User: The target is NAD(P)H-dependent quinone reductase from Lactobacillaceae: MIVDDEAGKDKLRSYFMKFNKPQLDTCSAMIQIFGDTLAFKSYRDLWNKACEDGRITPAKRDEVLNTFLPLYEKAPKSMLVNDSTVDSTIAATQLMLIARAHGYESNPIGGYDTTKAAKVFGLDPERYVPVMAIALGKPAKDGKDEMKSARYPVDKVIEFA

The starting design is a 63-residue minibinder: SEETEEVLEDLEEILEEVKENLQERFDQSGGSFASFFLLQAMAAVLIVIVDSDDGKVVTAKLS

This is the structural model for those sequences.
């Protein structure tokens, strides 16, 4: 969804906790990440397309689909939530590492109303799980006294989740 | 603004590199499909909001 006005910032403010709202005013970008608990429903089409494109044999496609699709189709909702959260966290971690290589600092944020986030962006809250938000900023380019999004000394001994 | 455009260009490059890294792991993994399903991050939907007077929202999928 692309919004070219103040509506994007106000959407985040409507569900972020008060102590996280200052980061909305100082970050260069804020990224809200959702996990799609029904992403597996695209897997048959994706593996069929891989087979049609000649990237995988029909025998291998059938092996993959017959092995994994039933597991996802029988999975309880809690397992689908866990799997989509893990996948999204892996992507989020890659994003933060690569952003650092481009000169950005990042802070993962979990302090918001998780019951409102999906609806605010027009997503089905029973399907899309809010995983985290990531604040990106450039300390040198902002030209201000940067309050790093993490309160702990990052370069000492503390790892953030 | 120029700052907003720079951030968007940087983010586009960052997201492309994320996608390339995930793709390389798929190509290299060869024999671990269950682990690869979890690591493809196909379930991730990103709503990107860039700090500007106009506020830009971009939706991205990493599939």
């Amino acid at each position: 969804m692309i919004v070219d006005d103040e509506a994007g910032k106000d959407k985040l403010r409507s569900y972020f906790m008060k102590f996280n709202k200052p980061q909305l005013d100082t970050c260069s970008a804020m990224i809200q990440i959702f996990g799609d608990t029904l992403a597996f429903k695209s897997y048959r089409d994706l593996w069929n397309k891989a087979c049609e494109d000649g990237r995988i044999t029909p025998a291998k496609r059938d092996e993959v689909l017959n092995t994994f699709l039933p597991l996802y189709e029988k999975a309880p909702k809690s397992m689908l939530v866990n799997d989509s959260t893990v996948d999204s966290t892996i992507a989020a971690t890659q994003l933060m590492l690569i952003a650092r290589a481009h000169g950005y600092e990042s802070n993962p944020i979990g302090g918001y109303d998780t019951t409102k986030a999906a609806k605010v962006f027009g997503l089905d809250p029973e399907r899309y799980v809010p995983v985290m938000a990531i604040a990106l900023g450039k300390p040198a380019k902002d030209g201000k006294d940067e309050m790093k999004s993490a309160r702990y000394p990052v370069d000492k001994v503390i790892e953030f989740a | 603004s120029e700052e907003t455009e720079e951030v968007l260009e940087d983010l586009e490059e960052i997201l492309e590199e994320v996608k390339e890294n995930l793709q390389e792991r798929f190509d290299q993994s060869g024999g671990s499909f269950a682990s690869f399903f979890l690591l493809q991050a196909m379930a991730a939907v990103l709503i990107v909001i860039v700090d500007s007077d106009d506020g830009k929202v971009v939706t991205a999928k990493l599939s």

Where do they meet?

Expert: The binder's first helix lies along target Gln94 to Tyr104 and reaches Trp47 and Arg55. Its second helix meets target Val64 and Phe68, and its first strand pairs with the target strand from Ser28 to Phe34. All structures and outcomes here are computed, not measured.

User: Is Ile49Met/Asp51Glu a neutral change for binding?

Expert: Yes, it is predicted to be neutral. The binder shifts, and Met49 trades target Gly8, Leu12, Phe121 and a backbone bond to Met30 for Ala29 and Ile31. Glu51 loses the backbone bond to target Ser28. New helix contacts may compensate.

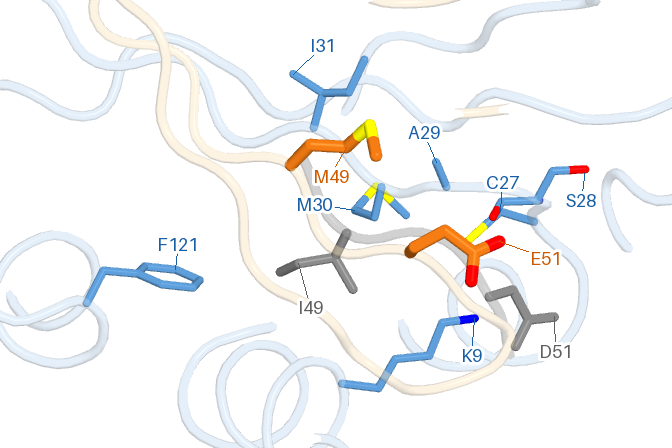
Ile49Met/Asp51Glu near target Ser28, Ile31 and Phe121, with old side chains gray, new ones orange and target residues blue. Only one of the repeated predictions is pictured each time, with dashes for its possible hydrogen bonds; only those that persist from model to model count as bonds in the text.

User: True or false: Ile14Lys/Phe26Tyr would cost some binding.

Expert: True, the predicted loss is large, with no reliable pose. In the running best, Ile14 nestles against target Ile98, Ala99, His102 and Tyr104, and Phe26 against Trp47. A charge may suit that largely nonpolar patch poorly, but either mutation could be responsible.

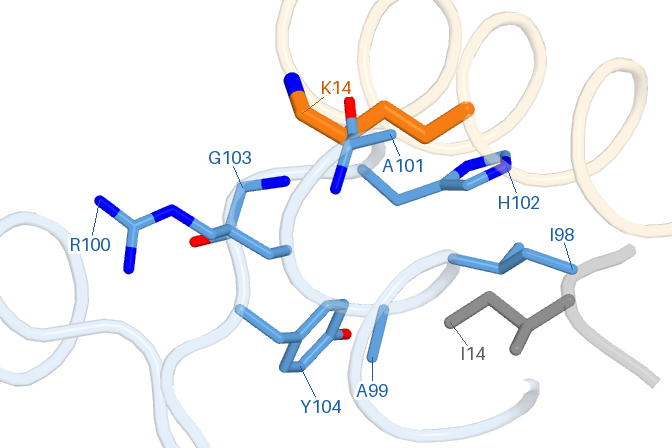
Ile14Lys laid onto the earlier pose, near target Ile98, His102 and Tyr104.

User: Is the Val50Thr/Val58Leu candidate expected to keep, gain or lose binding?

Expert: It is expected to keep it. Both valines only graze the target. In a shifted pose, Thr50 meets target Met1 and Ile2 while Leu58 has no lasting contact, so little seems at stake.

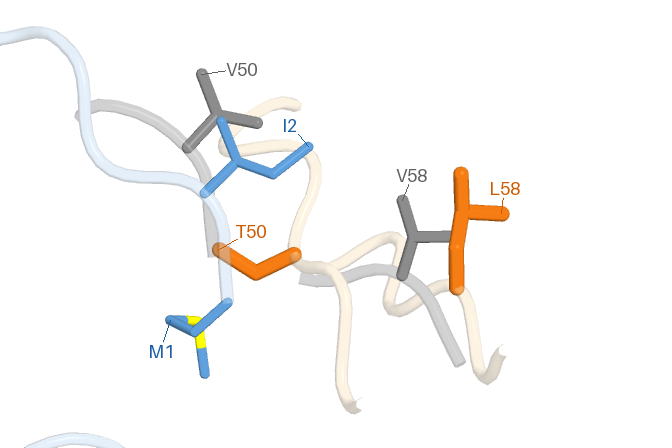
Val50Thr/Val58Leu near target Met1 and Ile2, with the old binder laid onto the new pose.

User: Does Glu13Gly/Leu38Ile make it bind better?

Expert: No, predicted binding stays about the same. Glu13 brushes target His102, and Leu38 brushes Asp87, Ile90 and nearby residues. The pose shifts and neither replacement keeps a contact, suggesting these helix positions contribute little.

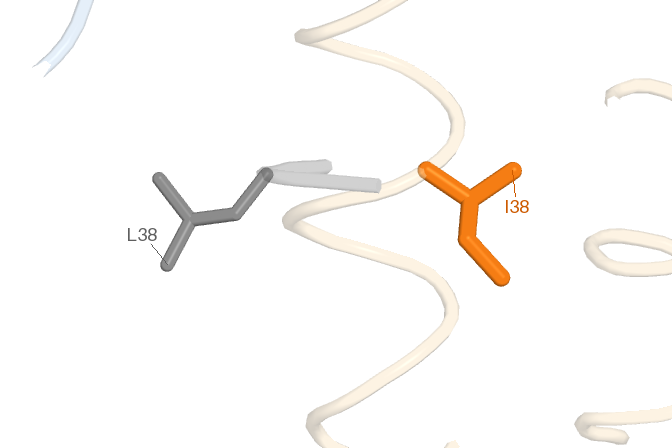
Leu38Ile, with the old binder laid onto the new pose and no target residue close enough to draw.

User: Does Met42Lys/Ile49Val bind less well than the running best?

Expert: No, about as well in the prediction. Lys42 turns a glancing contact with target Asp87 into a backbone hydrogen bond. Val49, smaller but still branched and nonpolar, keeps target Gly8, Leu12 and the Met30 bond, exchanging Phe121 for Lys9.

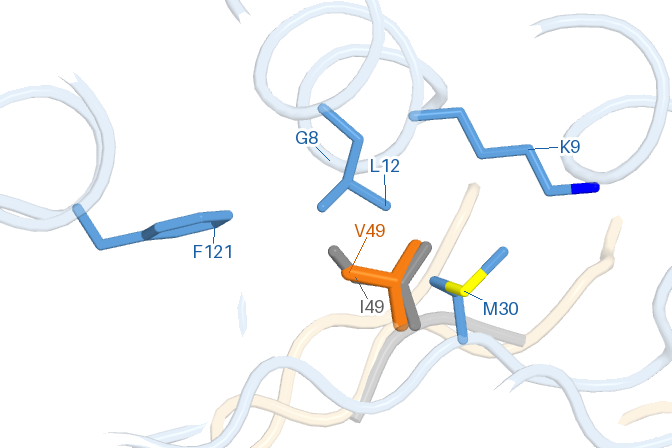
Ile49Val near target Gly8, Lys9, Leu12, Met30 and Phe121.

User: Would you expect Val18Tyr/Val48Trp to loosen the hold?

Expert: Yes, the modelled hold is far looser, and no convincing pose emerges. Val18 normally fits against target Gln94, Leu95 and Ile98, and Val48 against Ile31. Large rings could crowd either spot.

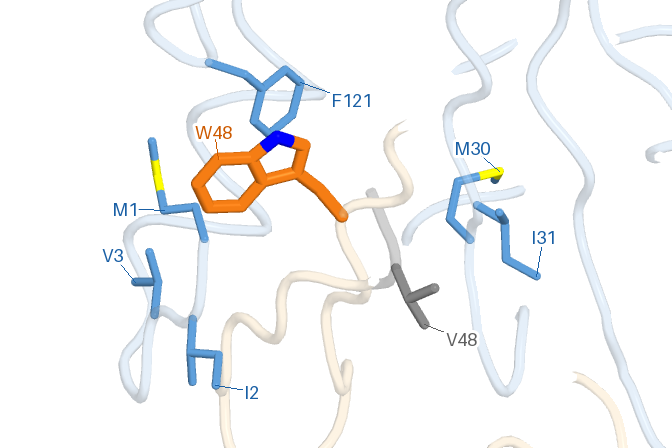
Val48Trp laid onto the earlier pose, near target Met30, Ile31 and Phe121.

User: Is Ile47Leu/Gly55Asp neutral?

Expert: Yes, by prediction. As the pose shifts, Leu47 leaves target Phe34, Phe121 and the Gln32 backbone bond for Ile31 and Ile33, still nonpolar company. Asp55 meets target Ala7 and Lys9, where the glycine skimmed Val3 and Asp4.

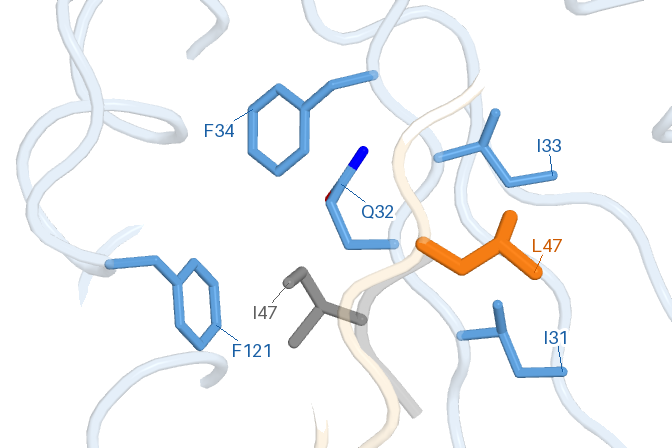
Ile47Leu near target Ile31 to Phe34 and Phe121.

User: True or false: Leu46Glu would cost binding.

Expert: False; it gains predicted binding and becomes the running best. Leu46 lies against target Ile31 and Ile33, whereas Glu46 bonds to the Phe34 backbone and touches Tyr128, previously binder Val45's role. The strand appears to slide by one residue, perhaps because glutamate avoids the greasy isoleucines. Binder Leu11, Leu15 and Gln23 also gain contacts with target Leu136, Leu95 and Arg55, respectively.

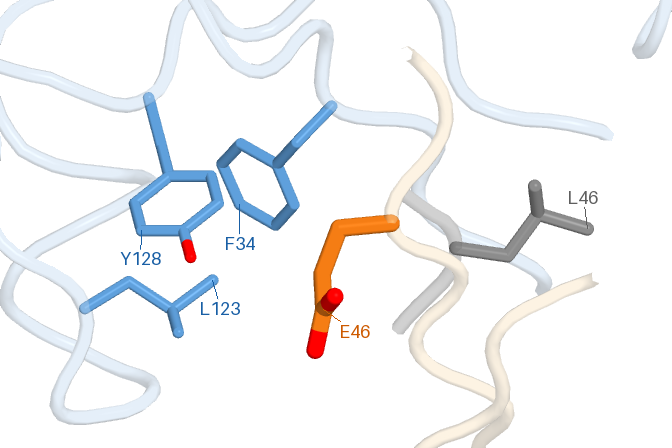
Leu46Glu near target Phe34, Leu123 and Tyr128, with the old binder laid onto the new pose.

User: Should Val7Thr/Ser52Gly keep, gain or lose binding?

Expert: A large gain is predicted, so both mutations carry forward with Glu46. Thr7 settles against target Ser28, which Val7 only grazes. Gly52 gives up the serine's contacts with target Cys27 but keeps backbone bonds to Lys9 and Ser28. Glycine may relax the loop, though neither mutation can be credited alone.

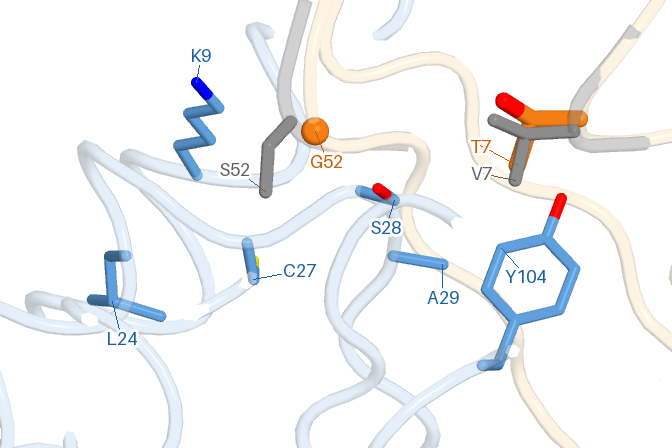
Val7Thr/Ser52Gly near target Lys9, Cys27, Ser28 and Tyr104.

User: Does Gln40Leu improve binding?

Expert: No, predicted binding is far worse. Gln40, in the second helix, rests on target Tyr43 and Trp47. Leu40 swaps Trp47 for Tyr72, and binder Gln23 loses its bond to target Arg55. The longer, polar glutamine may fit these rings better.

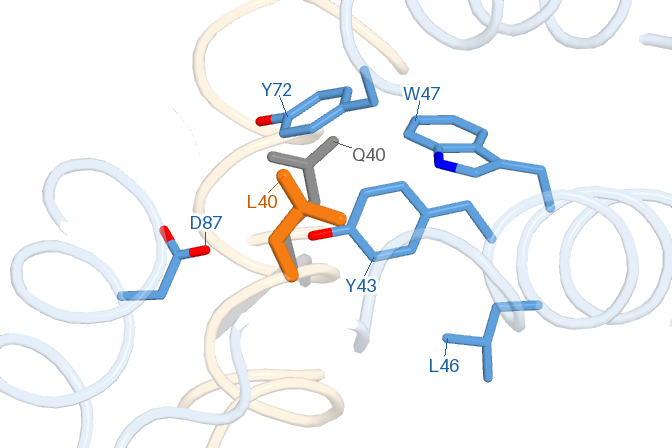
Gln40Leu near target Tyr43, Trp47 and Tyr72.

User: Does Val48Lys bind less well than the running best?

Expert: Yes, less well in the model. Lys48 keeps the valine's backbone bond to target Gln32 and its contacts with Phe34 and Phe121, and adds Leu123. The likely cost is placing a charge among nonpolar side chains.

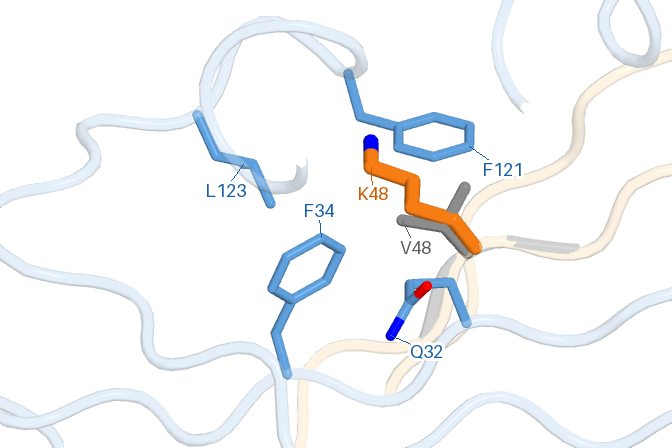
Val48Lys near target Gln32, Phe34, Phe121 and Leu123.

User: Would Phe26Asp loosen the hold?

Expert: Yes, the predicted hold loosens greatly. Phe26 lies against target Trp47 and Arg55, and Asp26 stays with neither. A short carboxylate apparently cannot replace the ring's broad surface, even with an arginine nearby.

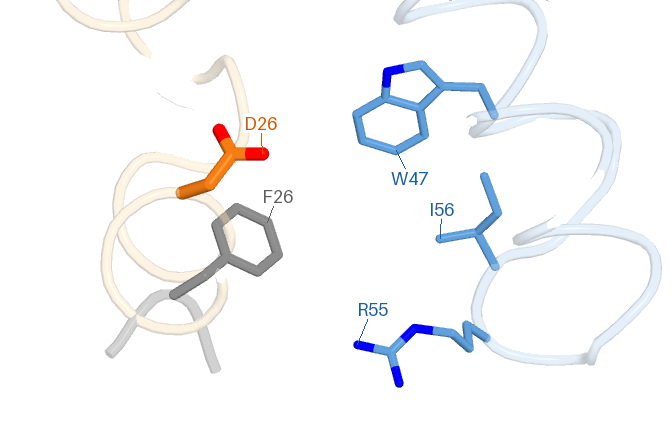
Phe26Asp near target Trp47, Arg55 and Ile56.

User: Is Ile14Leu/Ala44Phe neutral?

Expert: No, it is predicted to be strongly detrimental. Leu14 keeps the isoleucine's partners. Phe44 reaches target Ala39, Ser42, Tyr43 and Leu46 but loses the alanine's Asp87 contact and backbone bond to Asp36. That makes bulk at 44 the likelier cause, though it is not isolated.

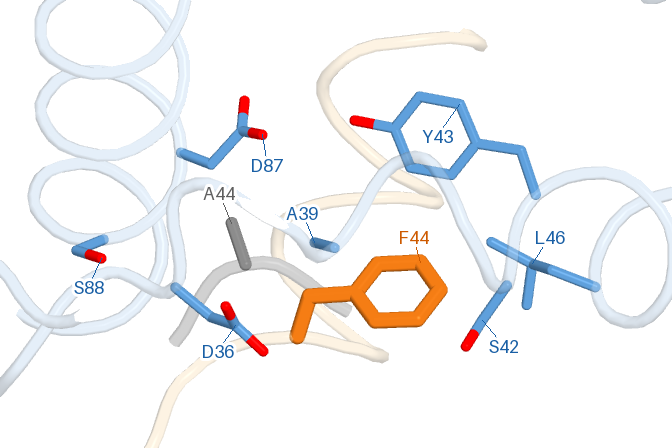
Ala44Phe near target Asp36, Tyr43, Leu46 and Asp87.

User: True or false: Val18Leu/Asn21Thr would cost binding.

Expert: False; predicted binding is retained, and the running best stands. Leu18 keeps target Gln94, Leu95 and Ile98. Thr21 touches Gln94 without the asparagine's hydrogen bond, but binder Arg25 now supplies one, possibly compensating.

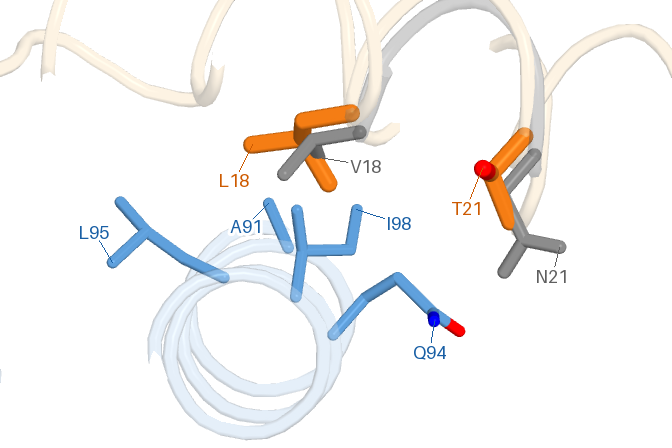
Val18Leu/Asn21Thr near target Gln94, Leu95 and Ile98.

User: Is Phe33Asp expected to keep, gain or lose binding?

Expert: It is expected to lose binding. Phe33 covers target Lys60, Glu63, Val64 and Phe68, while Asp33 holds none of them. It probably lacks the nonpolar surface, and Glu63 may repel it.

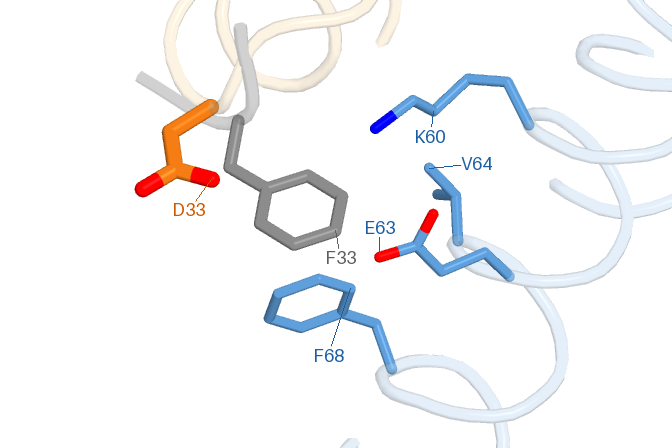
Phe33Asp near target Lys60, Glu63, Val64 and Phe68.

User: Does Met42Phe make it bind better?

Expert: No, the model has it binding far worse. Met42 only brushes target Leu46, and Phe42 has no stable contact, so local contacts explain little. Binder Val45 loses target Ile33 and Ala91. Since flexible lysine was tolerated in an earlier pair, a rigid ring may disturb the binder's own packing.

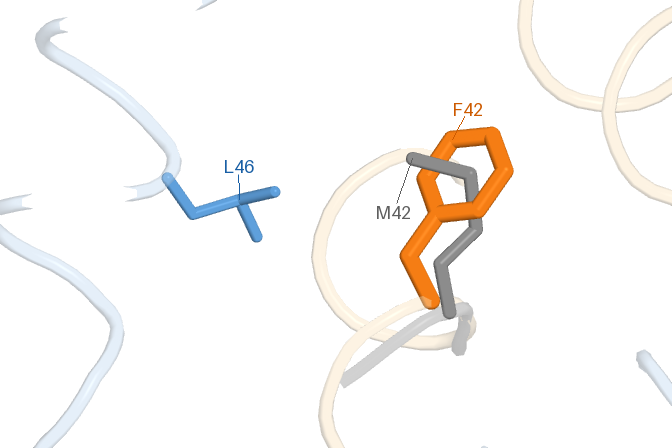
Met42Phe near target Leu46.

User: Does Phe26Leu bind less well than the running best?

Expert: Yes, far less well by prediction. Like aspartate, leucine loses target Trp47 and Arg55, and binder Gln23's bond to Arg55 goes too. Being nonpolar seems insufficient without phenylalanine's flat ring.

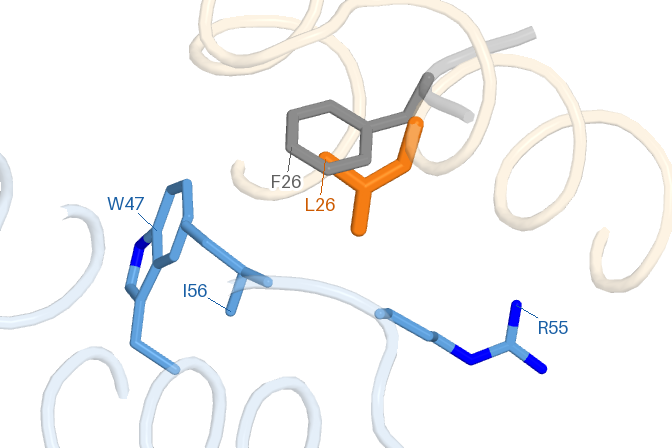
Phe26Leu near target Trp47, Arg55 and Ile56.

User: Which design is best overall?

Expert: The one carrying Val7Thr/Leu46Glu/Ser52Gly, predicted to bind far better than the start, with a confidently modelled interface: SEETEETLEDLEEILEEVKENLQERFDQSGGSFASFFLLQAMAAVEIVIVDGDDGKVVTAKLS

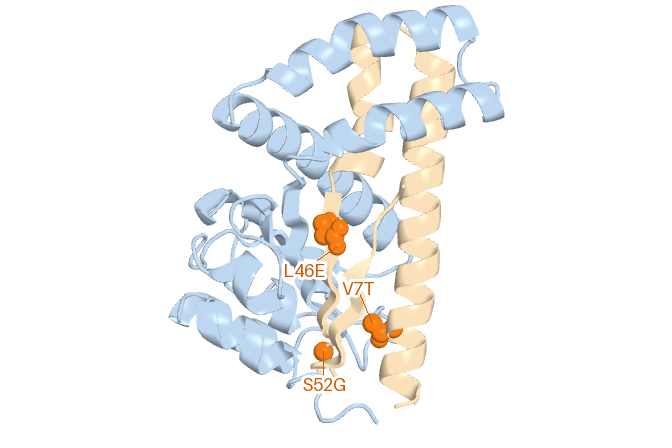
The final complex, with the target pale blue, the binder pale orange and side chains changed from the start as orange spheres.

User: What does this target want from a binder?

Expert: The predictions favor a strand paired along target Ser28 to Phe34, with glutamate at binder 46 and compact nonpolar residues at 48 and 50 facing target Phe121. They also favor Thr7 and Gly52 together, beside target Ser28.

On the helices, they favor aliphatic residues at 14 and 18 around target Ile98, phenylalanine at 26 against target Trp47 and Arg55, another at 33 over target Val64 and Phe68, and glutamine at 40 against target Tyr43 and Trp47.

They disfavor charge at 26, 33 and 48, leucine at 26 or 40, and phenylalanine at 42. Lysine at 14, tyrosine at 18 or 26, phenylalanine at 44 and tryptophan at 48 also look risky, although that evidence comes only from paired mutations.